Engineer: The target is the anti-sigma factor antagonist from Actinoplanes: MSFLHEYEGRYPQDDLAPLVMAVRDVDAVVALAGEIDMDNAAQVRQFLDGVLQREQPRNLVIDMGEVTFLGSAGIHALLHCHTNADRLGSRLEIQHIRPQIQQVLEICGVTDMFHVSV

The starting antibody Fv, with each chain numbered sequentially: VH: EVKLLESGPGLVQPSQTLSLTCTVSGFSLSNNKVSWVRQPPGKGLEWIAAIWFDDRKDYNSALKSRLSINRDTSKSQVFLKMNSLQTEDTAIYFCTRIDPKEQTQYWGPGTMVTVSS VL: DIQMTQSPPSLSASLGDKVTITCQASQDILDFLAWYQQKPGKAPRQLIRYASTLSLGTPSRFSGSGSGRDFSFSISNVASEDIASYYCLQEFKLNTFGAGTKLEIK

Backbone model:
Amino acid sequence: MSFLHEYEGRYPQDDLAPLVMAVRDVDAVVALAGEIDMDNAAQVRQFLDGVLQREQPRNLVIDMGEVTFLGSAGIHALLHCHTNADRLGSRLEIQHIRPQIQQVLEICGVTDMFHVSV
Amino acid sequence: EVKLLESGPGLVQPSQTLSLTCTVSGFSLSNNKVSWVRQPPGKGLEWIAAIWFDDRKDYNSALKSRLSINRDTSKSQVFLKMNSLQTEDTAIYFCTRIDPKEQTQYWGPGTMVTVSS
Amino acid sequence: DIQMTQSPPSLSASLGDKVTITCQASQDILDFLAWYQQKPGKAPRQLIRYASTLSLGTPSRFSGSGSGRDFSFSISNVASEDIASYYCLQEFKLNTFGAGTKLEIK
Repeated sequence: MSFLHEYEGRYPQDDLAPLVMAVRDVDAVVALAGEIDMDNAAQVRQFLDGVLQREQPRNLVIDMGEVTFLGSAGIHALLHCHTNADRLGSRLEIQHIRPQIQQVLEICGVTDMFHVSV
Repeated sequence: EVKLLESGPGLVQPSQTLSLTCTVSGFSLSNNKVSWVRQPPGKGLEWIAAIWFDDRKDYNSALKSRLSINRDTSKSQVFLKMNSLQTEDTAIYFCTRIDPKEQTQYWGPGTMVTVSS
Repeated sequence: DIQMTQSPPSLSASLGDKVTITCQASQDILDFLAWYQQKPGKAPRQLIRYASTLSLGTPSRFSGSGSGRDFSFSISNVASEDIASYYCLQEFKLNTFGAGTKLEIK
């Protein structure tokens, strides 16, 4: 089993919306927590793109178990990251989505694109 | 150094099956996606197919019924087969790979395939 | 399937001109559009990715813009080495090239 990486547990906490991102790299697992909206969606995309470039994983797993809100900008960021993963030859999977977040993805019609699991 | 090199029969007859090989070096097929693109003489580029690190396959929908993409990771080779060839399948065939780190695309020099009686 | 409509099919310019090529996607492709240059007898070379990001080694006189369905590619200060065919490529769902634009210097 590979060592689990935590990016000090947090993406910049001082001046940004309540968002936490950490890498648990056994198979490029990224844990997201908090709210994802217009204020931080670009940072989520940049973080995930960075993991794809640096780690070049076969599979990128995004654990969203602690994500409490996902706005339209966040959905676009995740869609962008999924598409970028495919372009680069990686498979993106989203795990542990809370029911209200899953409902948002279903309403937006994107659940088929992700390998969503609860 | 990343390299891709296509090889094929050159001349084939209509209704026959095209078999192309892309030999790669400088990266592993076990970790990378490889794609095929063709270009008919004097015409534009057409994406054909891709094969993934886990052997999943994507095809151009207009060509899918005639295409098969496969690989042998131990030989660093990707294979493209196209059956029921017609003269409009005459083209230069390229294999390509995107580098995830640099996000640059590497192309082979291409191989010319002529479909003629 | 996503279709890409590229215009114009050919373009004639003088040295130093600014030229613009457009691509329209049949559906929203976000910013997953690349621009390629292909010189005669050569494999294509990517100039731009993500609609506007210059690829490594692309001169700054090349630019791209757009998102969604409508995209533009421009060359400022056209030089003789820019004689080539140019293609857009959508990478949102599988891959689709535009039909291409041949640039000539008059």

Analyst: The structures and binding effects here may be plausible, but all are computed rather than measured.

Engineer: What does heavy K101L with light E91F do?

Analyst: The pair is predicted to be very harmful. In the starting design, the backbone of heavy K101 in CDR-H3 hydrogen-bonds to target Q53, and light E91 in CDR-L3 lies against target R87. With both charges replaced by hydrophobic groups, no reliable binding arrangement emerges, and neither mutation can be blamed individually.

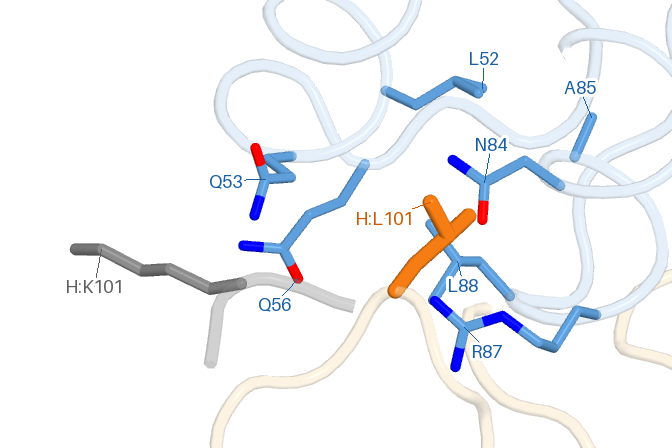
Heavy K101L, overlaid on the earlier pose near target Q53, Q56 and R87, with the old side chain gray, the new one orange and target residues blue. Here and below, any dashes link polar atoms that lie close in one sampled model; some don't hold up in repeat predictions, and the text doesn't count them.

Engineer: And light F92L, in CDR-L3?

Analyst: It is expected to reduce affinity. The phenylalanine grazes target L79, T83 and M113, while leucine rests on T83 alone. Elsewhere, heavy D54 gains a salt bridge to target R91, but heavy I98 loses target L88. The ring's broader reach may matter.

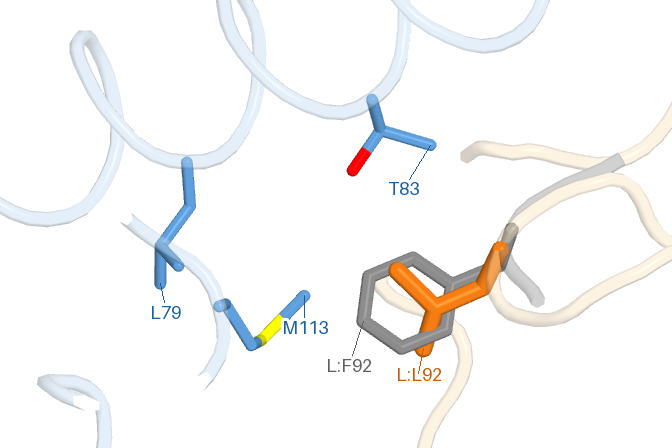
Light F92L beside target L79, T83 and M113.

Engineer: How about light F92Y?

Analyst: Tyrosine is predicted to be strongly harmful. It contacts target T83, but the antibody shifts. Heavy K33 loses its hydrogen bond to target D86, and heavy W52 trades target D86 and G89 for R87, while heavy F53 and R56 find new contacts. The hydroxyl may fit poorly in this largely nonpolar spot.

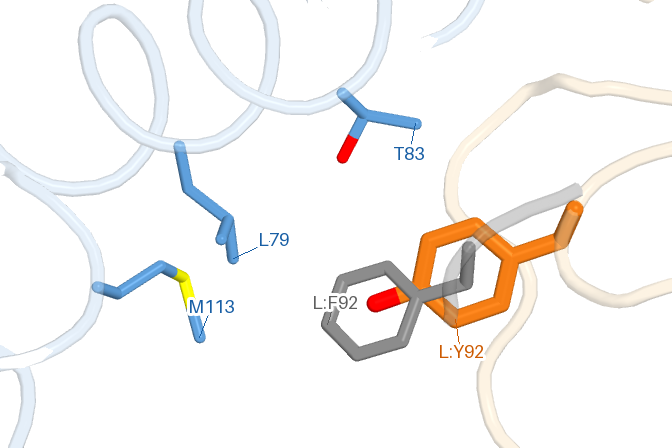
Light F92Y with target L79, T83 and M113.

Engineer: What about light E91N?

Analyst: It is expected to reduce affinity sharply. The glutamate lies against target R87, whereas the shorter, neutral asparagine leaves the complex without a credible placement. That arginine probably needs an acidic partner.

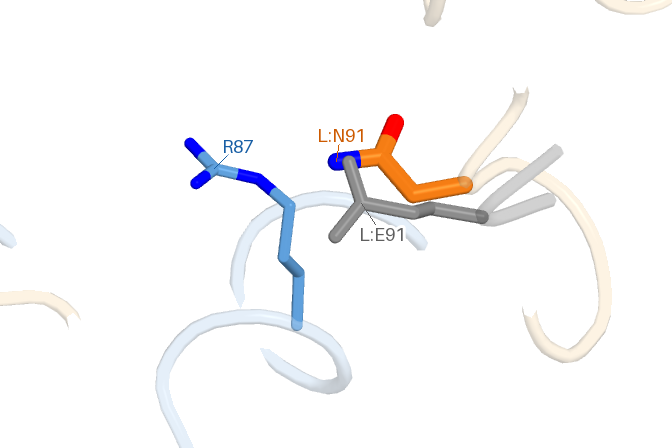
Light E91N near target R87.

Engineer: What happens with heavy T104I, in CDR-H3?

Analyst: This mutation is predicted to be helpful, and the variant becomes the template. Neither side chain touches the target consistently. Heavy D54 gains a salt bridge to target R91, but that also appears with light F92L, so the contacts don't fully explain the result.

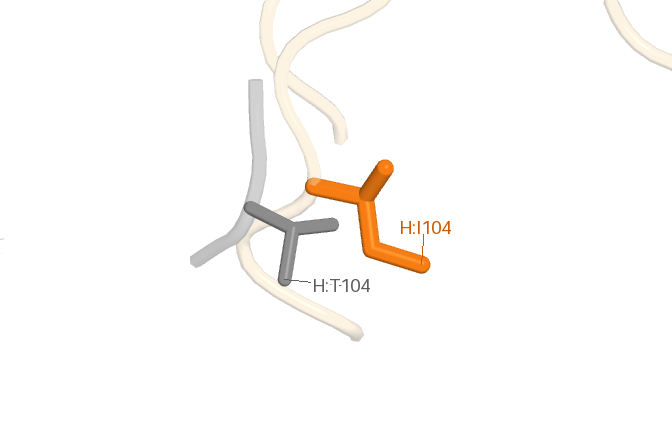
Heavy T104I, with no target residue close enough to show.

Engineer: And heavy S30A, in CDR-H1?

Analyst: It is predicted to be harmless, with no real gain, so the template keeps serine. The backbone hydrogen bond to target R58 fades to a faint contact, apparently at little cost.

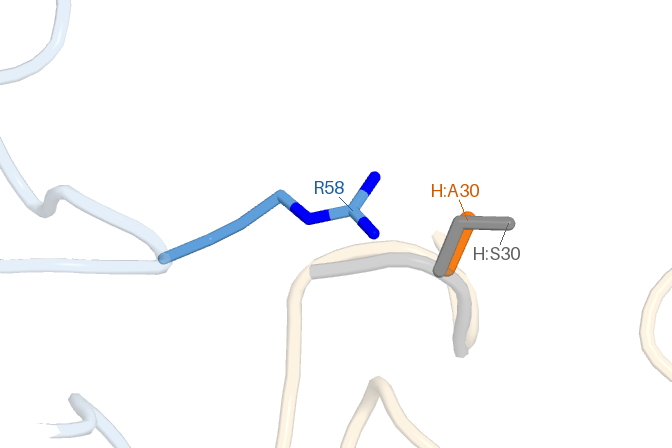
Heavy S30A beside target R58.

Engineer: What if heavy S30A/Q103T go in together?

Analyst: That combination is expected to reduce affinity. A30 again only brushes target R58. In CDR-H3, Q103 hydrogen-bonds to target R87, while threonine merely skims Q53 and R87. An unfavorable closeness between light R49 and target R87 also disappears. Since S30A alone is neutral, the cost seems to come from Q103T in this setting, or from the pairing.

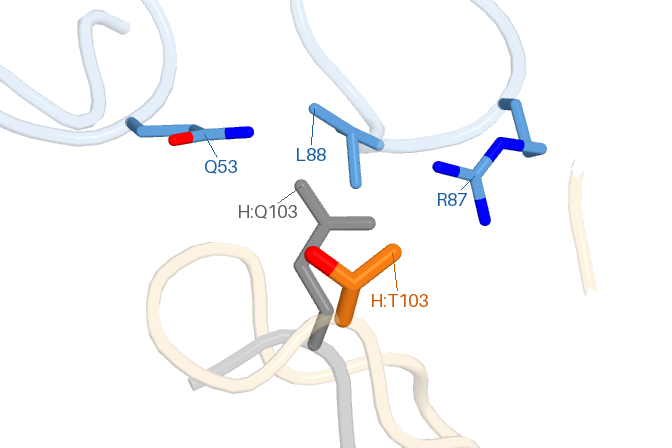
Heavy Q103T near target Q53, R87 and L88.

Engineer: How does heavy K33W fare?

Analyst: It is predicted to be severely harmful. This CDR-H1 lysine hydrogen-bonds to the backbone of target D86 and lies over G89, where a helix gives way to a loop. With tryptophan, the antibody finds no dependable position, perhaps because a bulky ring cannot approach the backbone as a slender lysine does.

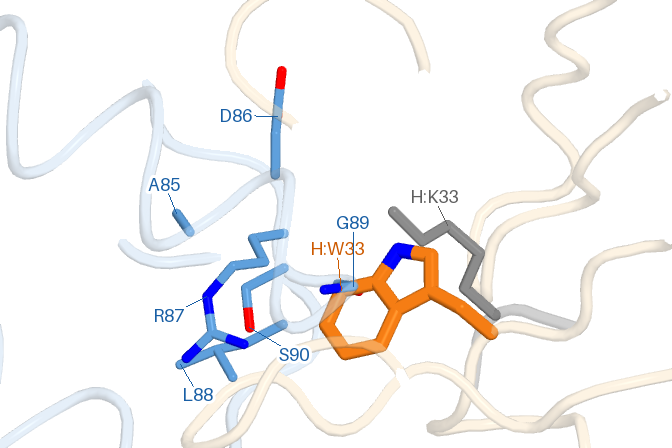
Heavy K33W, overlaid on the earlier pose near target D86, R87 and G89.

Engineer: And heavy I98V, in CDR-H3?

Analyst: Valine is expected to reduce affinity. Isoleucine sits against target R87 and L88, and valine, one carbon smaller, hardly reaches either. Looser packing is the likely cost.

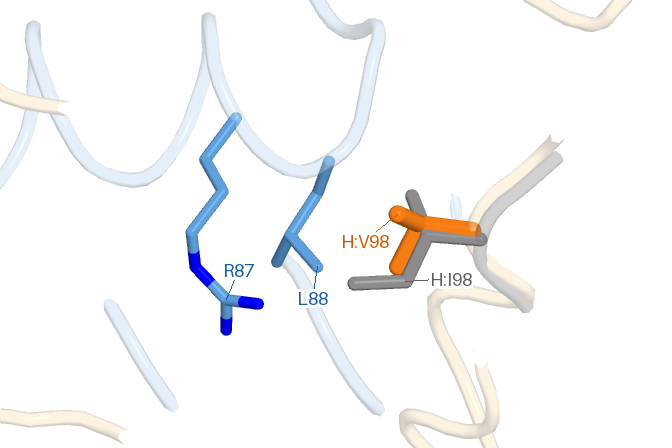
Heavy I98V next to target R87 and L88.

Engineer: What about heavy N31D/Q105R?

Analyst: The pair is expected to enhance affinity, and this variant is now the template. In CDR-H1, aspartate keeps the asparagine's contact with target R58 and adds a salt bridge to that loop arginine. Position 105 in CDR-H3 has no lasting target contact before or after, and heavy I98 slips off target L88. The charge pairing is a plausible cause, but neither mutation is assessed alone.

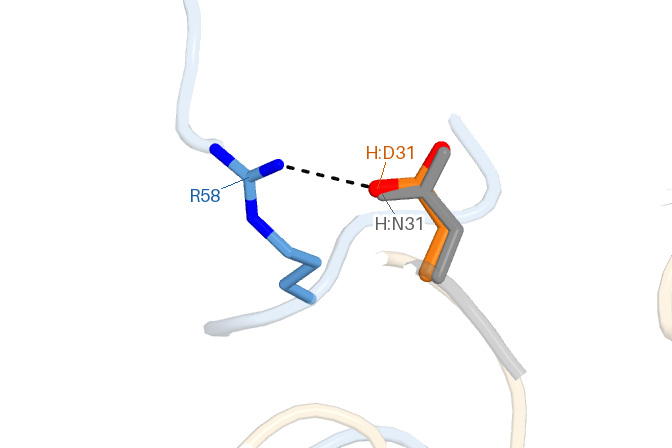
Heavy N31D beside target R58.

Engineer: What does light F92T do?

Analyst: It is predicted to be very harmful. Both residues rest on target T83, so the contacts don't explain it. With leucine and tyrosine also faring worse, phenylalanine's particular size and nonpolar surface may be what suits this site.

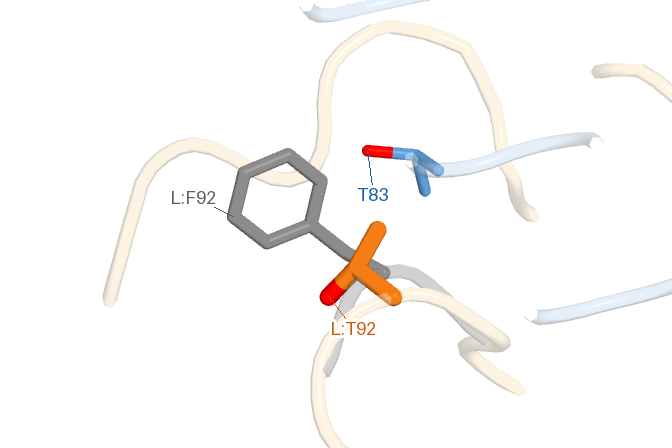
Light F92T beside target T83.

Engineer: And light E91D?

Analyst: It is expected to reduce affinity greatly. In this template, glutamate forms a salt bridge with target R87. Aspartate still touches the arginine but loses the bridge, and heavy K101 loses its backbone hydrogen bond to target Q53. Reach evidently matters as well as charge.

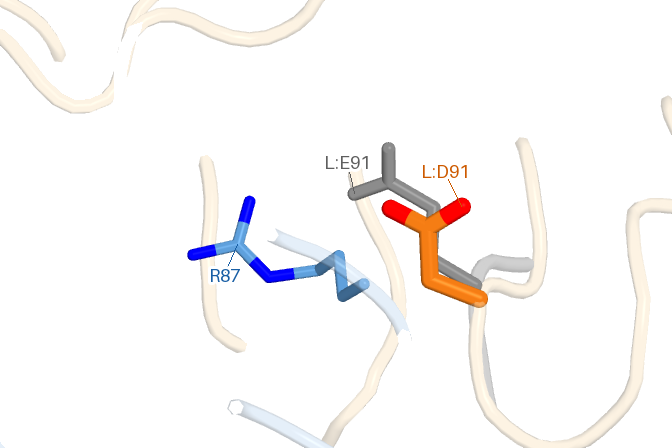
Light E91D near target R87.

Engineer: How about heavy F53L/D54A, in CDR-H2?

Analyst: Together they are predicted to be harmful. F53 lies against target R58 and R91, while leucine contacts R58 and S90. Alanine removes the salt bridge from D54 to target R91. That strand arginine loses both an aromatic neighbor and a countercharge, and either loss could be responsible.

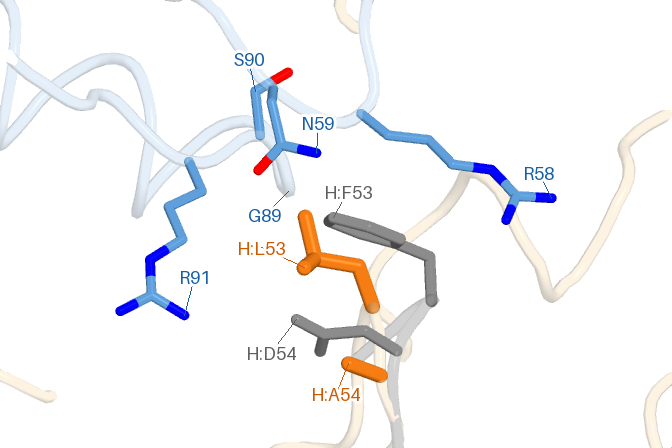
Heavy F53L/D54A with target R58, S90 and R91.

Engineer: And heavy W52F, in the same loop?

Analyst: It is predicted to be harmless but no better, so tryptophan stays. The smaller ring keeps target D86 and G89 but loses S90. Heavy K33 gains a hydrogen bond to the backbone of target R87, and heavy R56 leaves the like-charged target R91 to pair with D86. However, heavy D58 also nears that aspartate, so gains and losses may cancel.

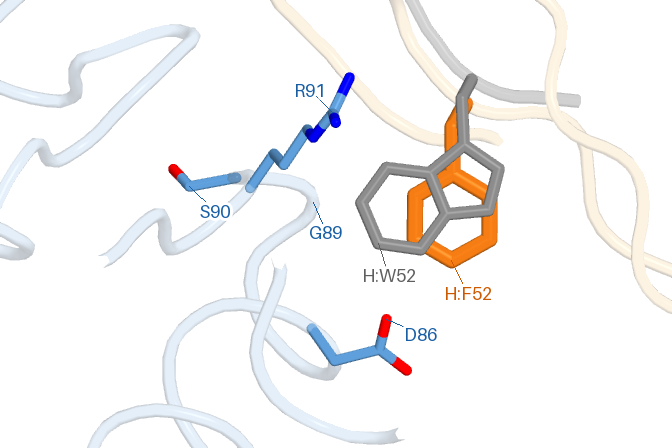
Heavy W52F near target D86, G89 and S90.

Engineer: What happens with light D31G/Y50R?

Analyst: This variant is expected to reduce affinity drastically. In CDR-L1, D31 forms a salt bridge with target R45 and a hydrogen bond with H80. In CDR-L2, Y50 lies against target N84 and R87 and hydrogen-bonds to both. The variant has no trustworthy docked structure. Removing an acid and adding a base near target arginines could cause repulsion, though the two effects can't be separated.

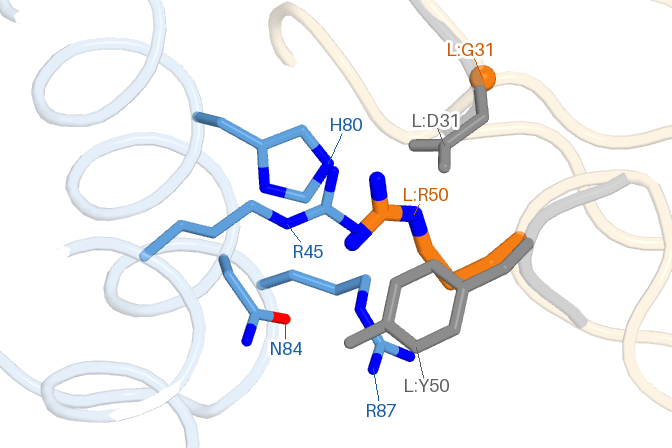
Light D31G/Y50R, overlaid on the earlier pose near target R45, H80, N84 and R87.

Engineer: What about heavy I98V on the current template?

Analyst: Here it is predicted to be harmless, without a gain, and isoleucine remains. Valine again only grazes target R87 and L88. Isoleucine now contacts R87 alone, so there may be less to lose than before.

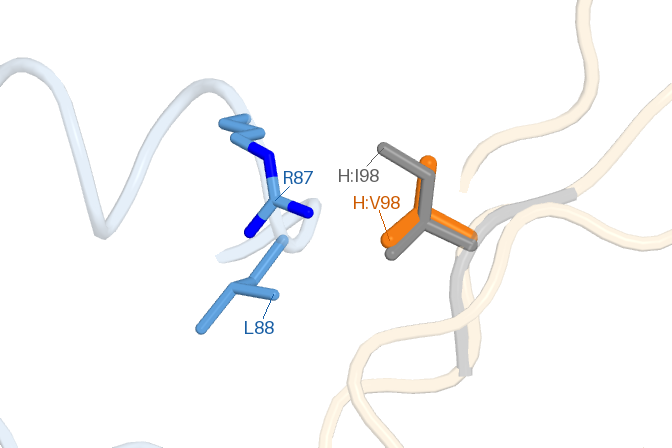
Heavy I98V with target R87 and L88.

Engineer: And heavy Q103T by itself?

Analyst: It is expected to enhance affinity, and it joins the template. Glutamine's hydrogen bond to target R87 gives way to one involving backbone, and threonine nestles against target Q53 and L88, although heavy P100 loses L88. The compact, branched side chain seems to fit well here. The earlier variant with Q103T carried heavy S30A and lacked N31D/Q105R, so the effect appears to depend on context.

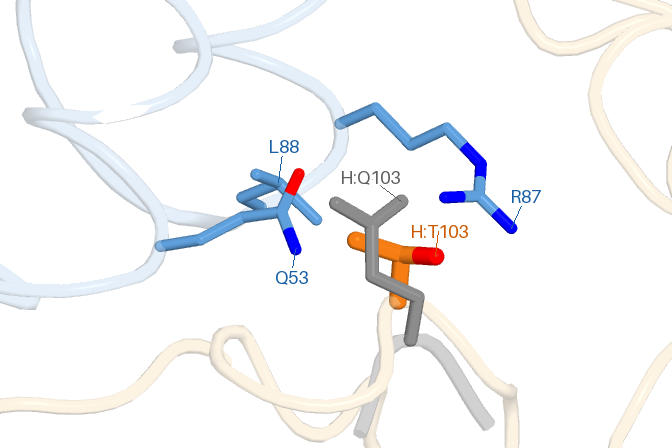
Heavy Q103T among target Q53, R87 and L88.

Engineer: Which design is best overall?

Analyst: The one with heavy N31D/Q103T/T104I/Q105R and an unchanged light chain. It is predicted to bind far better than the start, with a confidently modelled interface: VH: EVKLLESGPGLVQPSQTLSLTCTVSGFSLSDNKVSWVRQPPGKGLEWIAAIWFDDRKDYNSALKSRLSINRDTSKSQVFLKMNSLQTEDTAIYFCTRIDPKETIRYWGPGTMVTVSS VL: DIQMTQSPPSLSASLGDKVTITCQASQDILDFLAWYQQKPGKAPRQLIRYASTLSLGTPSRFSGSGSGRDFSFSISNVASEDIASYYCLQEFKLNTFGAGTKLEIK

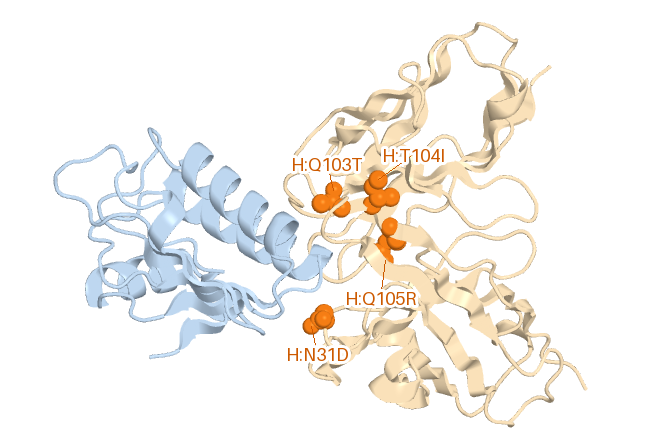
The final complex, with the target pale blue, the binder pale orange and the mutated side chains as orange spheres.

Engineer: What does this target want from a binder?

Analyst: The predictions favor matching its arginines with acids and close packing. Target R87 is central, met by the long glutamate at light 91, light Y50, heavy I98 and, in the right context, heavy T103. Target R58 and R91 pair with heavy D31 and D54, with heavy F53 against both.

Along the helix bearing target H80, T83 and N84, the favored design keeps light L30, D31 and F32, and specifically phenylalanine at light 92. Near target D86 and G89, it has a slim hydrogen-bond donor at heavy 33 and an aromatic ring at heavy 52, either tryptophan or phenylalanine. Heavy 30 tolerates alanine alone, and heavy I104 helps without direct contact.

The predictions argue against shortening or neutralizing light E91, replacing light F92, putting bulk at heavy 33, or stripping the acid and aromatic pairs at heavy 53 and 54 or light 31 and 50.